# Mutating a nanobody against a Spirochaetota histidine kinase

The target, a histidine kinase from Spirochaetota (possibly one domain of it): MHICIDDYLLDIVQNSFEADSSYVELAVDQTESRFTCTVRDNGKGMDAEVQKRVLDPFYTDGKKHAKRKVGLGLPFLNQACEACGGTFALHSEVGVGTTVEFSFNLAHLDAPPLGDLCATFVILLAHPLAKDFVIKRTIHTAKGSTGYRLDKQELEEVLGPLTTSGTLNLLKEYVASQEDDVRKYYVNPDAHKNKAPLSKQQEM

The starting nanobody, numbered sequentially rather than by an antibody scheme: EVKLVESGGGLVQPGGSLRLSCAASGSIFSGFPMGWYRQTPGKQRDLVADIQGLIVTKYGDSVKGRFTISRDNTKNTVYLQMNSLKPEDTAVYYCYGEDFRDREYWGQGTQVTVSS

Folding the sequences together gives this model.
Amino acid sequence: MHICIDDYLLDIVQNSFEADSSYVELAVDQTESRFTCTVRDNGKGMDAEVQKRVLDPFYTDGKKHAKRKVGLGLPFLNQACEACGGTFALHSEVGVGTTVEFSFNLAHLDAPPLGDLCATFVILLAHPLAKDFVIKRTIHTAKGSTGYRLDKQELEEVLGPLTTSGTLNLLKEYVASQEDDVRKYYVNPDAHKNKAPLSKQQEM
Amino acid sequence: EVKLVESGGGLVQPGGSLRLSCAASGSIFSGFPMGWYRQTPGKQRDLVADIQGLIVTKYGDSVKGRFTISRDNTKNTVYLQMNSLKPEDTAVYYCYGEDFRDREYWGQGTQVTVSS
């Protein structure tokens, strides 16, 4: 059973929540051949020694601690990206925060399946440690792009706290609707026209 | 406050090269999205190139293979190497960057003119 792309997303974003972050951003960007995720946080960050440790599948601080992974493990994510001609990068600075960027070449036979992005987004939006959290989802075709944005604070203003099964069901329906619109564009981009975001065209 | 400072524009003959630079000052984190748009009179700004995270890049169709965007995260600076320039590349080139929470910043623009 393969680990899906959404399993990696879940782990990486949860690491950002656990890093004492007041702000986390997940960007999910897809073209016909490439799926790219970028997770940014303003958490406690990592020095060079910690970064080396979290990227080394065999590094151990002790035998009991060596059996603990940081989430699903950044080394597995890196290997999965490399196996399909994708990319992996990490930038972190103590007291500033962390950025993780990873991509998969979807045309490659070894690319992991996407999994259930909608379920993963709901889990992350409802996460107990999530504070200021934004998800940006974008799909690009030769004809342009479309996407949606999920802002935890705005969603809670509309739906109420994301803590009850009723509110979570509403959130799930909303996210599914947003993703369905984006996927219809991906299949039939001639039916929808997209432009560069208005903000990038207005400022002079 | 993030401030974008562009340099490297100018006049060049067809087939020539230019290198644009854009340094972000006051950035919170060197992993901010940064890139380049260009605009000719009477038209919308078009994407030239961007880096959304650390290394993954995207290019406008008309510049693929001729232009290369790169980033120095230690300086929070993005570069645009423009090769094989054509008269159609004549435009004002704008650096842009993003802050978290969708805040966008734009440079003042730098003129690139490719004489025919």
């Amino acid at each position: 059973m393969h680990i899906c792309i959404d399993d990696y997303l879940l782990d990486i974003v949860q690491n950002s929540f656990e890093a004492d972050s007041s702000y986390v951003e997940l960007a999910v960007d897809q073209t016909e051949s490439r799926f790219t995720c970028t997770v940014r946080d303003n958490g406690k960050g990592m020095d060079a020694e910690v970064q080396k440790r979290v990227l080394d599948p065999f590094y151990t601080d002790g035998k009991k601690h060596a059996k603990r992974k940081v989430g699903l493990g950044l080394p597995f994510l890196n290997q999965a990206c490399e196996a399909c001609g994708g990319t992996f990068a990490l930038h972190s600075e103590v007291g500033v925060g962390t950025t993780v960027e990873f991509s998969f070449n979807l045309a490659h036979l070894d690319a992991p399946p996407l999994g259930d992005l909608c379920a993963t987004f709901v889990i992350l939006l409802a996460h107990p440690l999530a504070k200021d959290f934004v998800i940006k989802r974008t799909i690009h075709t030769a004809k342009g792009s479309t996407g949606y944005r999920l802002d935890k604070q705005e969603l809670e203003e509309v739906l109420g706290p994301l803590t009850t099964s009723g509110t979570l069901n509403l959130l799930k329906e909303y996210v599914a609707s947003q993703e369905d619109d984006v996927r219809k564009y991906y299949v039939n981009p001639d039916a929808h026209k997209n432009k560069a975001p208005l903000s990038k065209q207005q400022e002079m | 406050e993030v401030k974008l400072v562009e340099s490297g524009g100018g006049l060049v003959q067809p087939g020539g090269s230019l290198r644009l630079s854009c340094a972000a000052s006051g950035s919170i984190f060197s992993g901010f999205p940064m890139g380049w748009y260009r605009q000719t009179p009477g038209k919308q700004r078009d994407l030239v190139a961007d880096i959304q995270g650390l290394i993954v890049t995207k290019y406008g169709d008309s510049v693929k293979g001729r232009f290369t965007i790169s980033r120095d995260n230690t300086k929070n600076t993005v570069y645009l190497q423009m090769n094989s320039l054509k008269p159609e590349d004549t435009a004002v080139y704008y650096c842009y960057g993003e802050d978290f929470r969708d805040r966008e910043y734009w440079g003042q623009g730098t003129q690139v003119t490719v004489s025919s």

Every structure and binding outcome here comes from computation, not experiment.

## Trial 1: Ile55→His, Val56→Ser, Arg101→Gly

The starting design is our first template. In its CDR2, Ile55 rests on the target's Thr87 and Ala89, and Val56 on Thr36 and Glu101. Both hydrogen-bond through backbone to that glutamate. In CDR3, Arg101 contacts target Tyr23 and forms a salt bridge with Asp132.

The variant is predicted to engage the target far less strongly than the template does. No reliable pose emerges, so its contacts are unknown. Losing nonpolar packing and a charge pair together is a plausible cause.

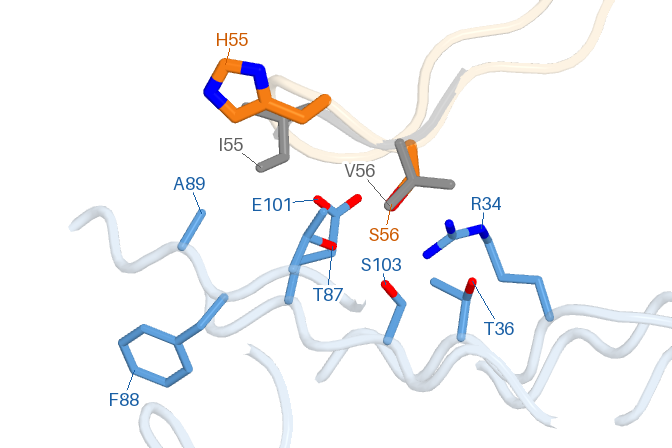
Ile55→His and Val56→Ser, overlaid on the template's pose near target Thr36, Thr87, Ala89 and Glu101, with old side chains gray, new ones orange and target residues blue. Here and below, any dashes link polar atoms that lie close in one sampled model; the text goes by what most predictions agree on, which may be fewer bonds.

## Trial 2: Ile55→Trp, Arg101→Asn

Binder Ile55 lies against a target strand at Thr87 and Ala89, while binder Arg101 pairs with target Asp132.

Relative to the template, these mutations greatly weaken the predicted association, and the placement becomes uncertain. Tryptophan is hydrophobic but may be too bulky here, and neutral asparagine cannot form a salt bridge.

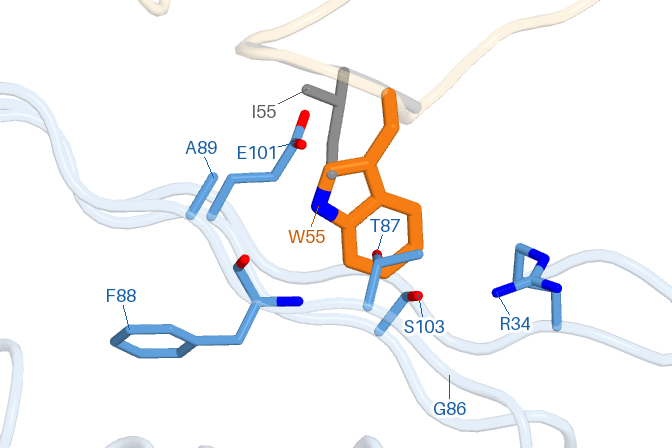
Ile55→Trp, overlaid on the template's pose beside target Thr87, Ala89 and Glu101.

## Trial 3: Pro33→Ile, Tyr96→Trp, Glu98→Ile

Pro33 in CDR1 leans on target Arg40. In CDR3, Tyr96 packs against target Lys200, and Glu98 forms a salt bridge with it.

Once these mutations are introduced, the nanobody is predicted to be a much weaker binder, with no dependable pose. It gives up a charge partner for the lysine and the backbone restraint of proline, and either could matter.

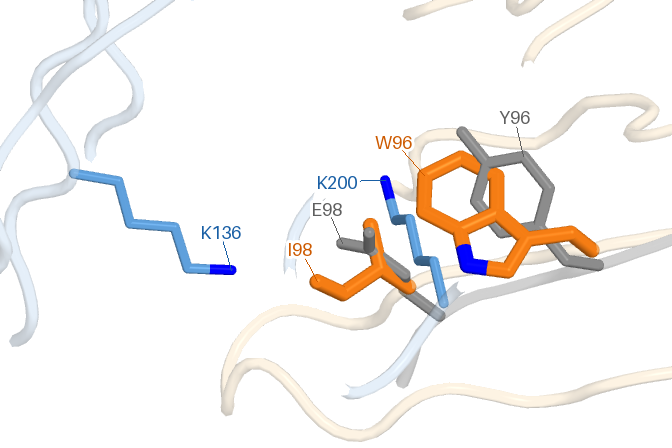
Glu98→Ile and Tyr96→Trp, overlaid on the template's pose near target Lys136 and Lys200.

## Trial 4: Gly53→Asp, Ile55→Asn, Lys58→Asn

All three sit in CDR2. Gly53 and Ile55 make backbone hydrogen bonds with target Glu101, Ile55 also covers Thr87 and Ala89, and Lys58 only grazes target His140.

These substitutions in the binder sharply weaken predicted binding and leave the pose unresolved. Aspartate may be repelled by the target's glutamate, while Asn55 offers a polar amide where hydrocarbon used to pack.

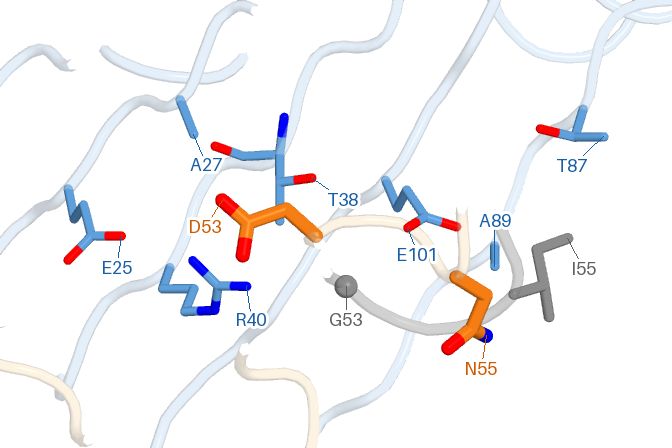
Ile55→Asn and Gly53→Asp, overlaid on the template's pose near target Arg40, Thr87, Ala89 and Glu101.

## Trial 5: Phe100→Trp, Asp102→Thr

In CDR3, Phe100 lies against target Tyr23, and Asp102 forms salt bridges with target Lys136 and Arg149.

Under these mutations, the interface is expected to become much weaker, and no trustworthy complex is found. Threonine cannot balance those positive charges, though the larger ring at 100 could also be responsible.

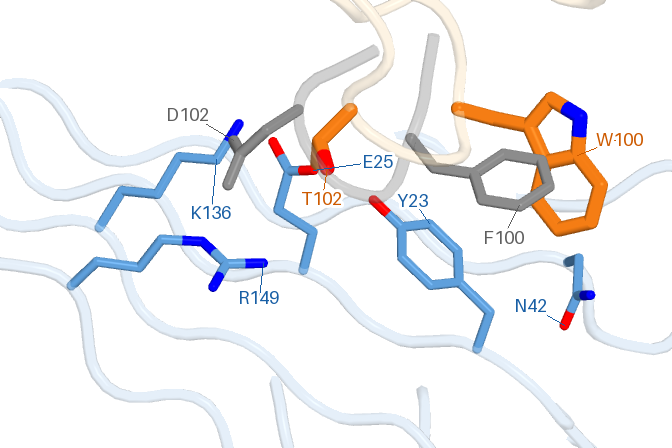
Phe100→Trp and Asp102→Thr, overlaid on the template's pose near target Tyr23, Lys136 and Arg149.

## Trial 6: Leu54→Phe, Arg101→Gly

Leu54 in CDR2 nestles among target Ala89, Leu90, His91, Thr99 and Glu101. Binder Arg101 reaches target Tyr23 and Asp132.

The variant engages the target far less strongly in the prediction, without a settled pose. A rigid ring may fit poorly in leucine's place, but removing the arginine side chain could suffice.

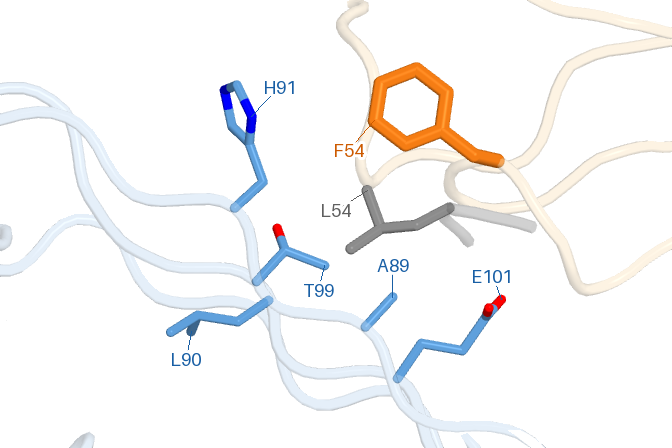
Leu54→Phe, overlaid on the template's pose among target Ala89, Leu90, His91, Thr99 and Glu101.

## Trial 7: Val56→His, Asp102→Gln

Binder Val56 touches target Thr36 and Glu101, and binder Asp102 pairs with target Lys136 and Arg149.

Relative to the template, the modelled association is much weaker, and the binder cannot be placed reliably. Glutamine can hydrogen-bond but lacks the charge that probably suits this basic patch. Histidine may also pack less well than an aliphatic residue.

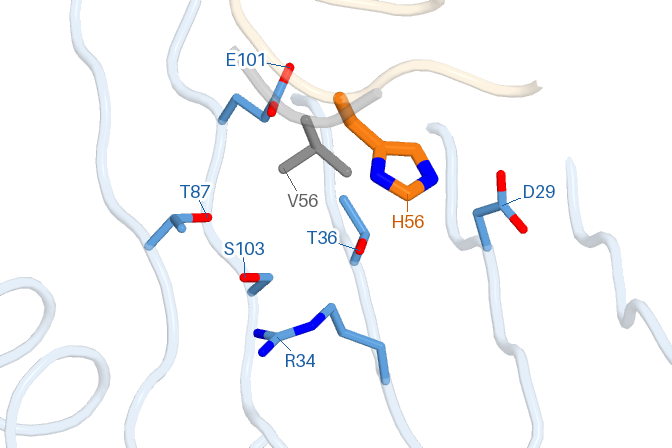
Val56→His near target Asp29, Thr36 and Glu101.

## Trial 8: Ser30→His, Lys58→Ile

Ser30 in CDR1 hydrogen-bonds to target His91, while Lys58 in CDR2 makes only glancing contact with target His140.

With both introduced, the nanobody becomes a much tighter predicted binder and is the new template. His30 merely brushes target His91, but Ile58 packs against target His140, and binder Asp61 gains contact with target Ala142. Elsewhere, binder Arg101 loses its backbone bond to target Tyr23, and binder Glu98 approaches the like charge of target Glu25. Better nonpolar packing around 58 may outweigh these costs, although neither mutation is tested alone.

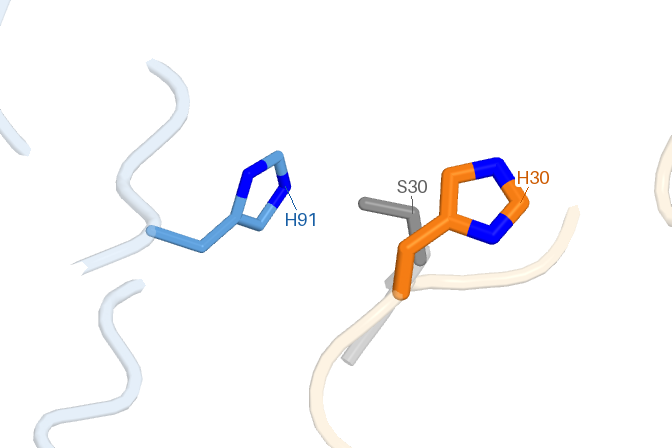
Ser30→His beside target His91.

## Trial 9: Pro33→Glu, Arg101→Tyr

Binder Pro33 rests on target Arg40. Binder Arg101 now hydrogen-bonds to target Ser22, besides contacting Tyr23 and pairing with Asp132.

This pair of mutations greatly weakens predicted binding and yields no credible pose. Glutamate could in principle pair with Arg40, but losing proline may reshape CDR1, and tyrosine lacks the charge to pair with Asp132.

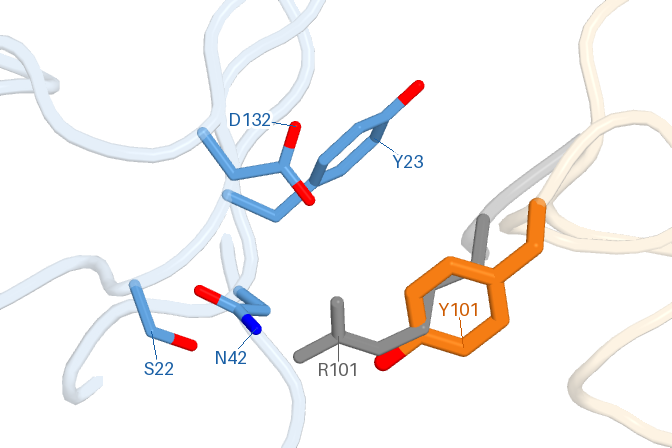
Arg101→Tyr near target Ser22, Tyr23 and Asp132.

## Trial 10: Met34→Val, Gln52→Leu, Val56→Leu

Met34 in CDR1 has no consistent target contact. In CDR2, Gln52 makes a backbone hydrogen bond with target Arg40, and Val56 sits against target Thr36 and Glu101.

Under these mutations, the predicted interface becomes stronger, and the variant takes over as template. Both leucines keep the backbone bonds. Leu52 adds packing on target His140, and Leu56 lies on target Asp29 and Thr36. Val34 still makes no lasting contact, and binder Glu98 no longer crowds target Glu25. Broader aliphatic packing is a reasonable explanation, but the credit belongs to the set.

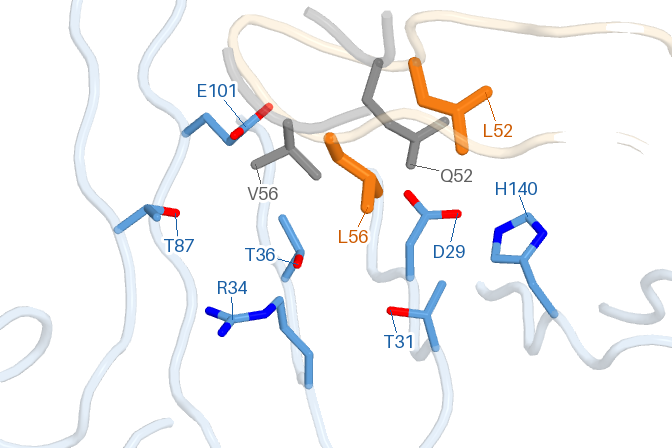
Val56→Leu and Gln52→Leu near target Asp29, Thr36, Glu101 and His140.

## Trial 11: Arg101→Asn, Arg103→Lys

In CDR3, Arg101 lies on target Tyr23 and pairs with Asp132, whereas Arg103 has no regular partner.

The variant is predicted to engage the target less strongly than the template does. Asn101 scarcely reaches either residue, Lys103 has no steady contact, and CDR2 contacts shift. The lost salt bridge and packing are the likelier cause, consistent with the earlier replacements of Arg101.

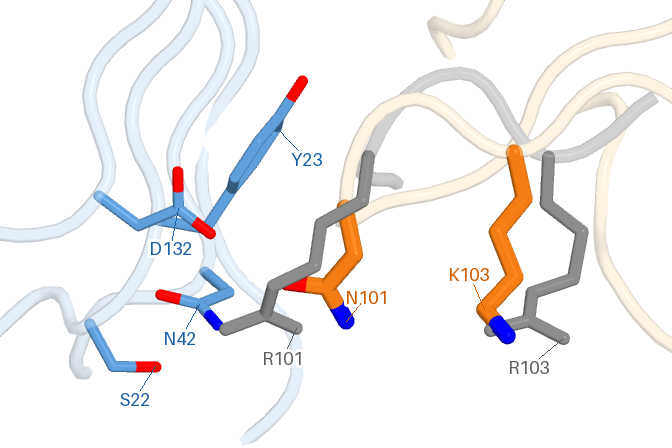
Arg101→Asn and Arg103→Lys, with target Ser22, Tyr23 and Asp132.

## Trial 12: Leu52→His, Asp102→Tyr

Binder Leu52 packs on target His140 and bonds through backbone to Arg40. Binder Asp102 pairs with target Lys136 and Arg149, though it also lies near the acidic Glu25.

Relative to the template, these mutations weaken the computed association. His52 trades target His140 for packing and a hydrogen bond with Asp29. Tyr102 lies against target Val134, Lys136 and Arg149, but this packing may not repay the lost salt bridges.

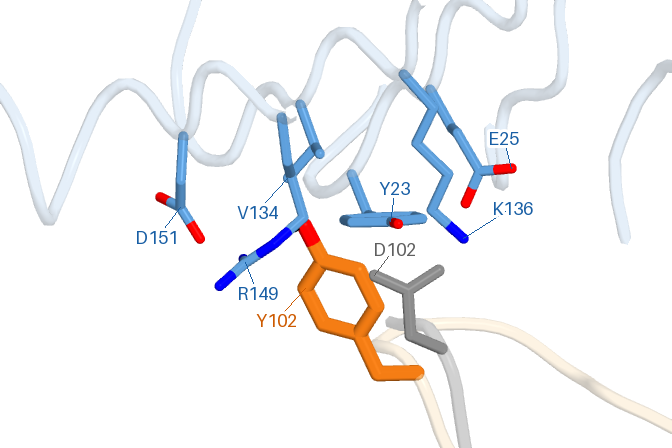
Asp102→Tyr among target Val134, Lys136 and Arg149.

## Trial 13: Arg103→Lys, Glu104→His

In CDR3, Arg103 has no steady target contact, and Glu104 only skims target Ser199.

Once these are introduced, the nanobody is predicted to bind more tightly, and it becomes the template. His104 packs against and hydrogen-bonds to Glu203 in a target helix, while Lys103 remains unengaged. In CDR1, Phe29 gains contact with target Glu93, and Gly31 a backbone bond to target Thr99, although binder Glu98 again nears target Glu25. Replacing an acid with a hydrogen-bond donor near Glu203 plausibly helps, but His104 is not tested alone.

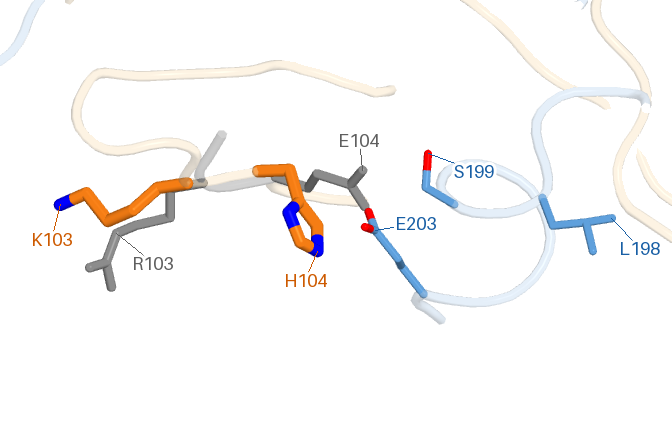
Glu104→His and Arg103→Lys, with target Leu198, Ser199 and Glu203.

## Trial 14: Ile55→Val, Tyr96→Asp

Binder Ile55 covers target Thr87, Ala89 and Glu101, and binder Tyr96 lies against target Lys200.

The two substitutions weaken predicted binding. Val55 keeps the backbone bond but loses the packing, probably because it is shorter. Asp96 finds no stable partner despite its charge being opposite to lysine's. A salt bridge from binder Asp50 to target Lys200 also disappears, as do the newly gained CDR1 contacts.

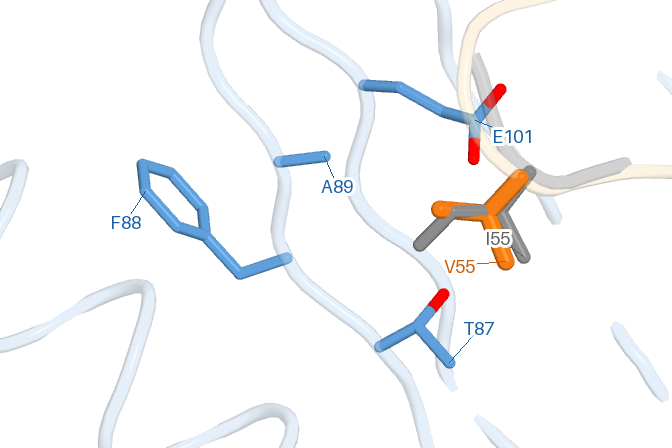
Ile55→Val beside target Thr87, Ala89 and Glu101.

## Trial 15: Ile55→Leu, Asp102→Tyr

Binder Ile55 packs on target Thr87, Ala89 and Glu101. Binder Asp102 has a backbone bond to target Tyr23 and salt bridges to Lys136 and Arg149.

Under these mutations, the interface is expected to weaken. Leu55 reproduces isoleucine's contacts. Tyr102 touches target Val134 and Arg149 and hydrogen-bonds to Asp151, but the salt bridges go, and neighboring CDR3 residues lose target Val96 and Ser22. This points toward position 102 without clearing the leucine.

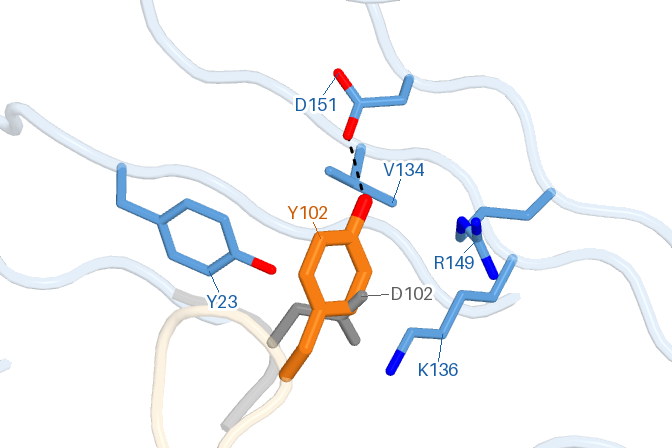
Asp102→Tyr near target Val134, Lys136, Arg149 and Asp151.

## Trial 16: Phe29→His, Ile58→Asn

Phe29 in CDR1 spreads across target His91, Glu93 and the stretch from Val96 to Thr99. Ile58 in CDR2 rests on target His140.

The variant is predicted to engage the target far less strongly. His29 just grazes target Val96, Asn58 just grazes target Arg34, and binder Pro33 loses target Arg40. Both sites probably benefit from hydrophobic side chains, which these polar replacements cannot mimic.

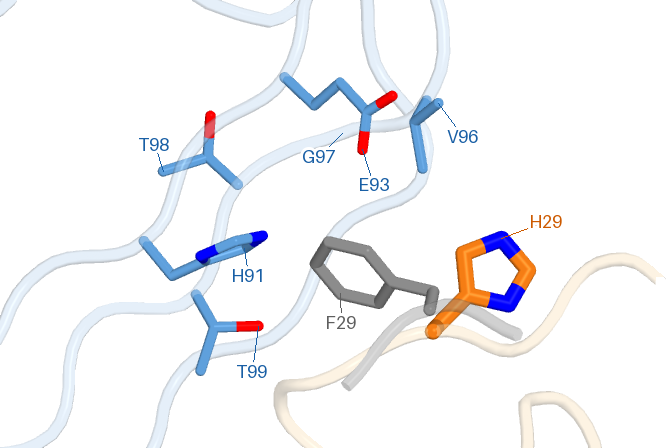
Phe29→His near target His91, Glu93, Val96 and Thr99.

## Trial 17: Leu52→Phe, Phe100→Leu

In this template, binder Leu52 contributes a backbone bond with target Arg40. Binder Phe100 packs against target Tyr23, Asp41, Asn42 and Val96.

Relative to the template, the predicted association weakens greatly. Phe52 gains packing on target Asp29 and Thr36, but Leu100 retains only Tyr23 and Asn42. Binder Phe29 also slips off target Glu93, Gly97 and Thr98. The smaller residue at 100, or a shift forced by the ring at 52, may unseat CDR1.

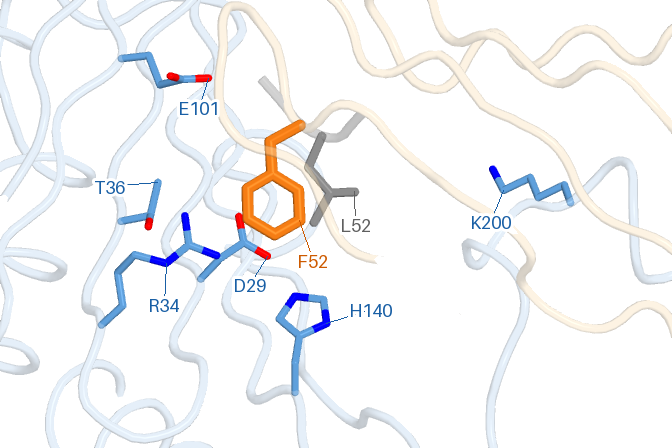
Leu52→Phe near target Asp29, Thr36 and His140.

## What this target wants from a binder

The best design comes from trial 13 and carries Ser30→His, Met34→Val, Gln52→Leu, Val56→Leu, Lys58→Ile, Arg103→Lys and Glu104→His. It has a confidently modelled interface and is predicted to bind far better than the start.

Its sequence: EVKLVESGGGLVQPGGSLRLSCAASGSIFHGFPVGWYRQTPGKQRDLVADILGLILTIYGDSVKGRFTISRDNTKNTVYLQMNSLKPEDTAVYYCYGEDFRDKHYWGQGTQVTVSS

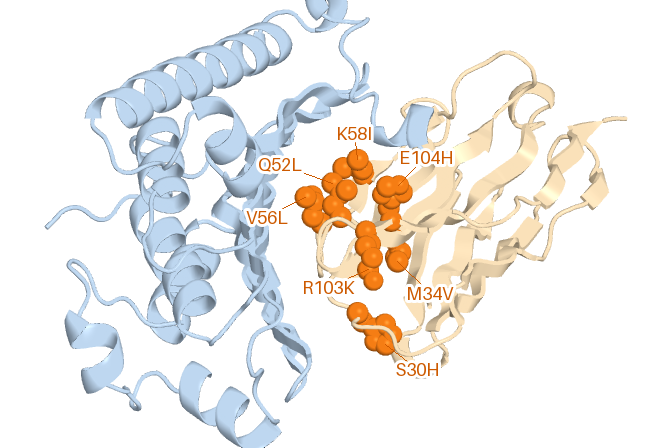
The final complex, with the target pale blue, the binder pale orange and side chains that differ from the start as orange spheres.

Because mutations always come in groups, preferences at single positions are inferences. In CDR2, the predictions favor medium-sized aliphatic side chains: Leu54 and Ile55 over the target strand around Ala89, Leu56 on target Thr36, and Ile58 on target His140. Backbone hydrogen bonds tie this loop to target Glu101 and, through Leu52, to Arg40.

They favor phenylalanine at binder positions 29 and 100, on either side of target Val96, with Pro33 against target Arg40 and Tyr96 against target Lys200. In CDR3, they favor complementary chemistry: positive Arg101 for target Asp132, negative Asp102 for target Lys136 and Arg149, and a donor such as His104 for target Glu203.

The changes to avoid, on these predictions, are neutralizing binder positions 101 or 102, making the hydrophobic contacts polar, and putting bulky rings into CDR2. The gains come from sets that add contacts at lightly engaged positions while keeping the main packing residues and the charges at 101 and 102.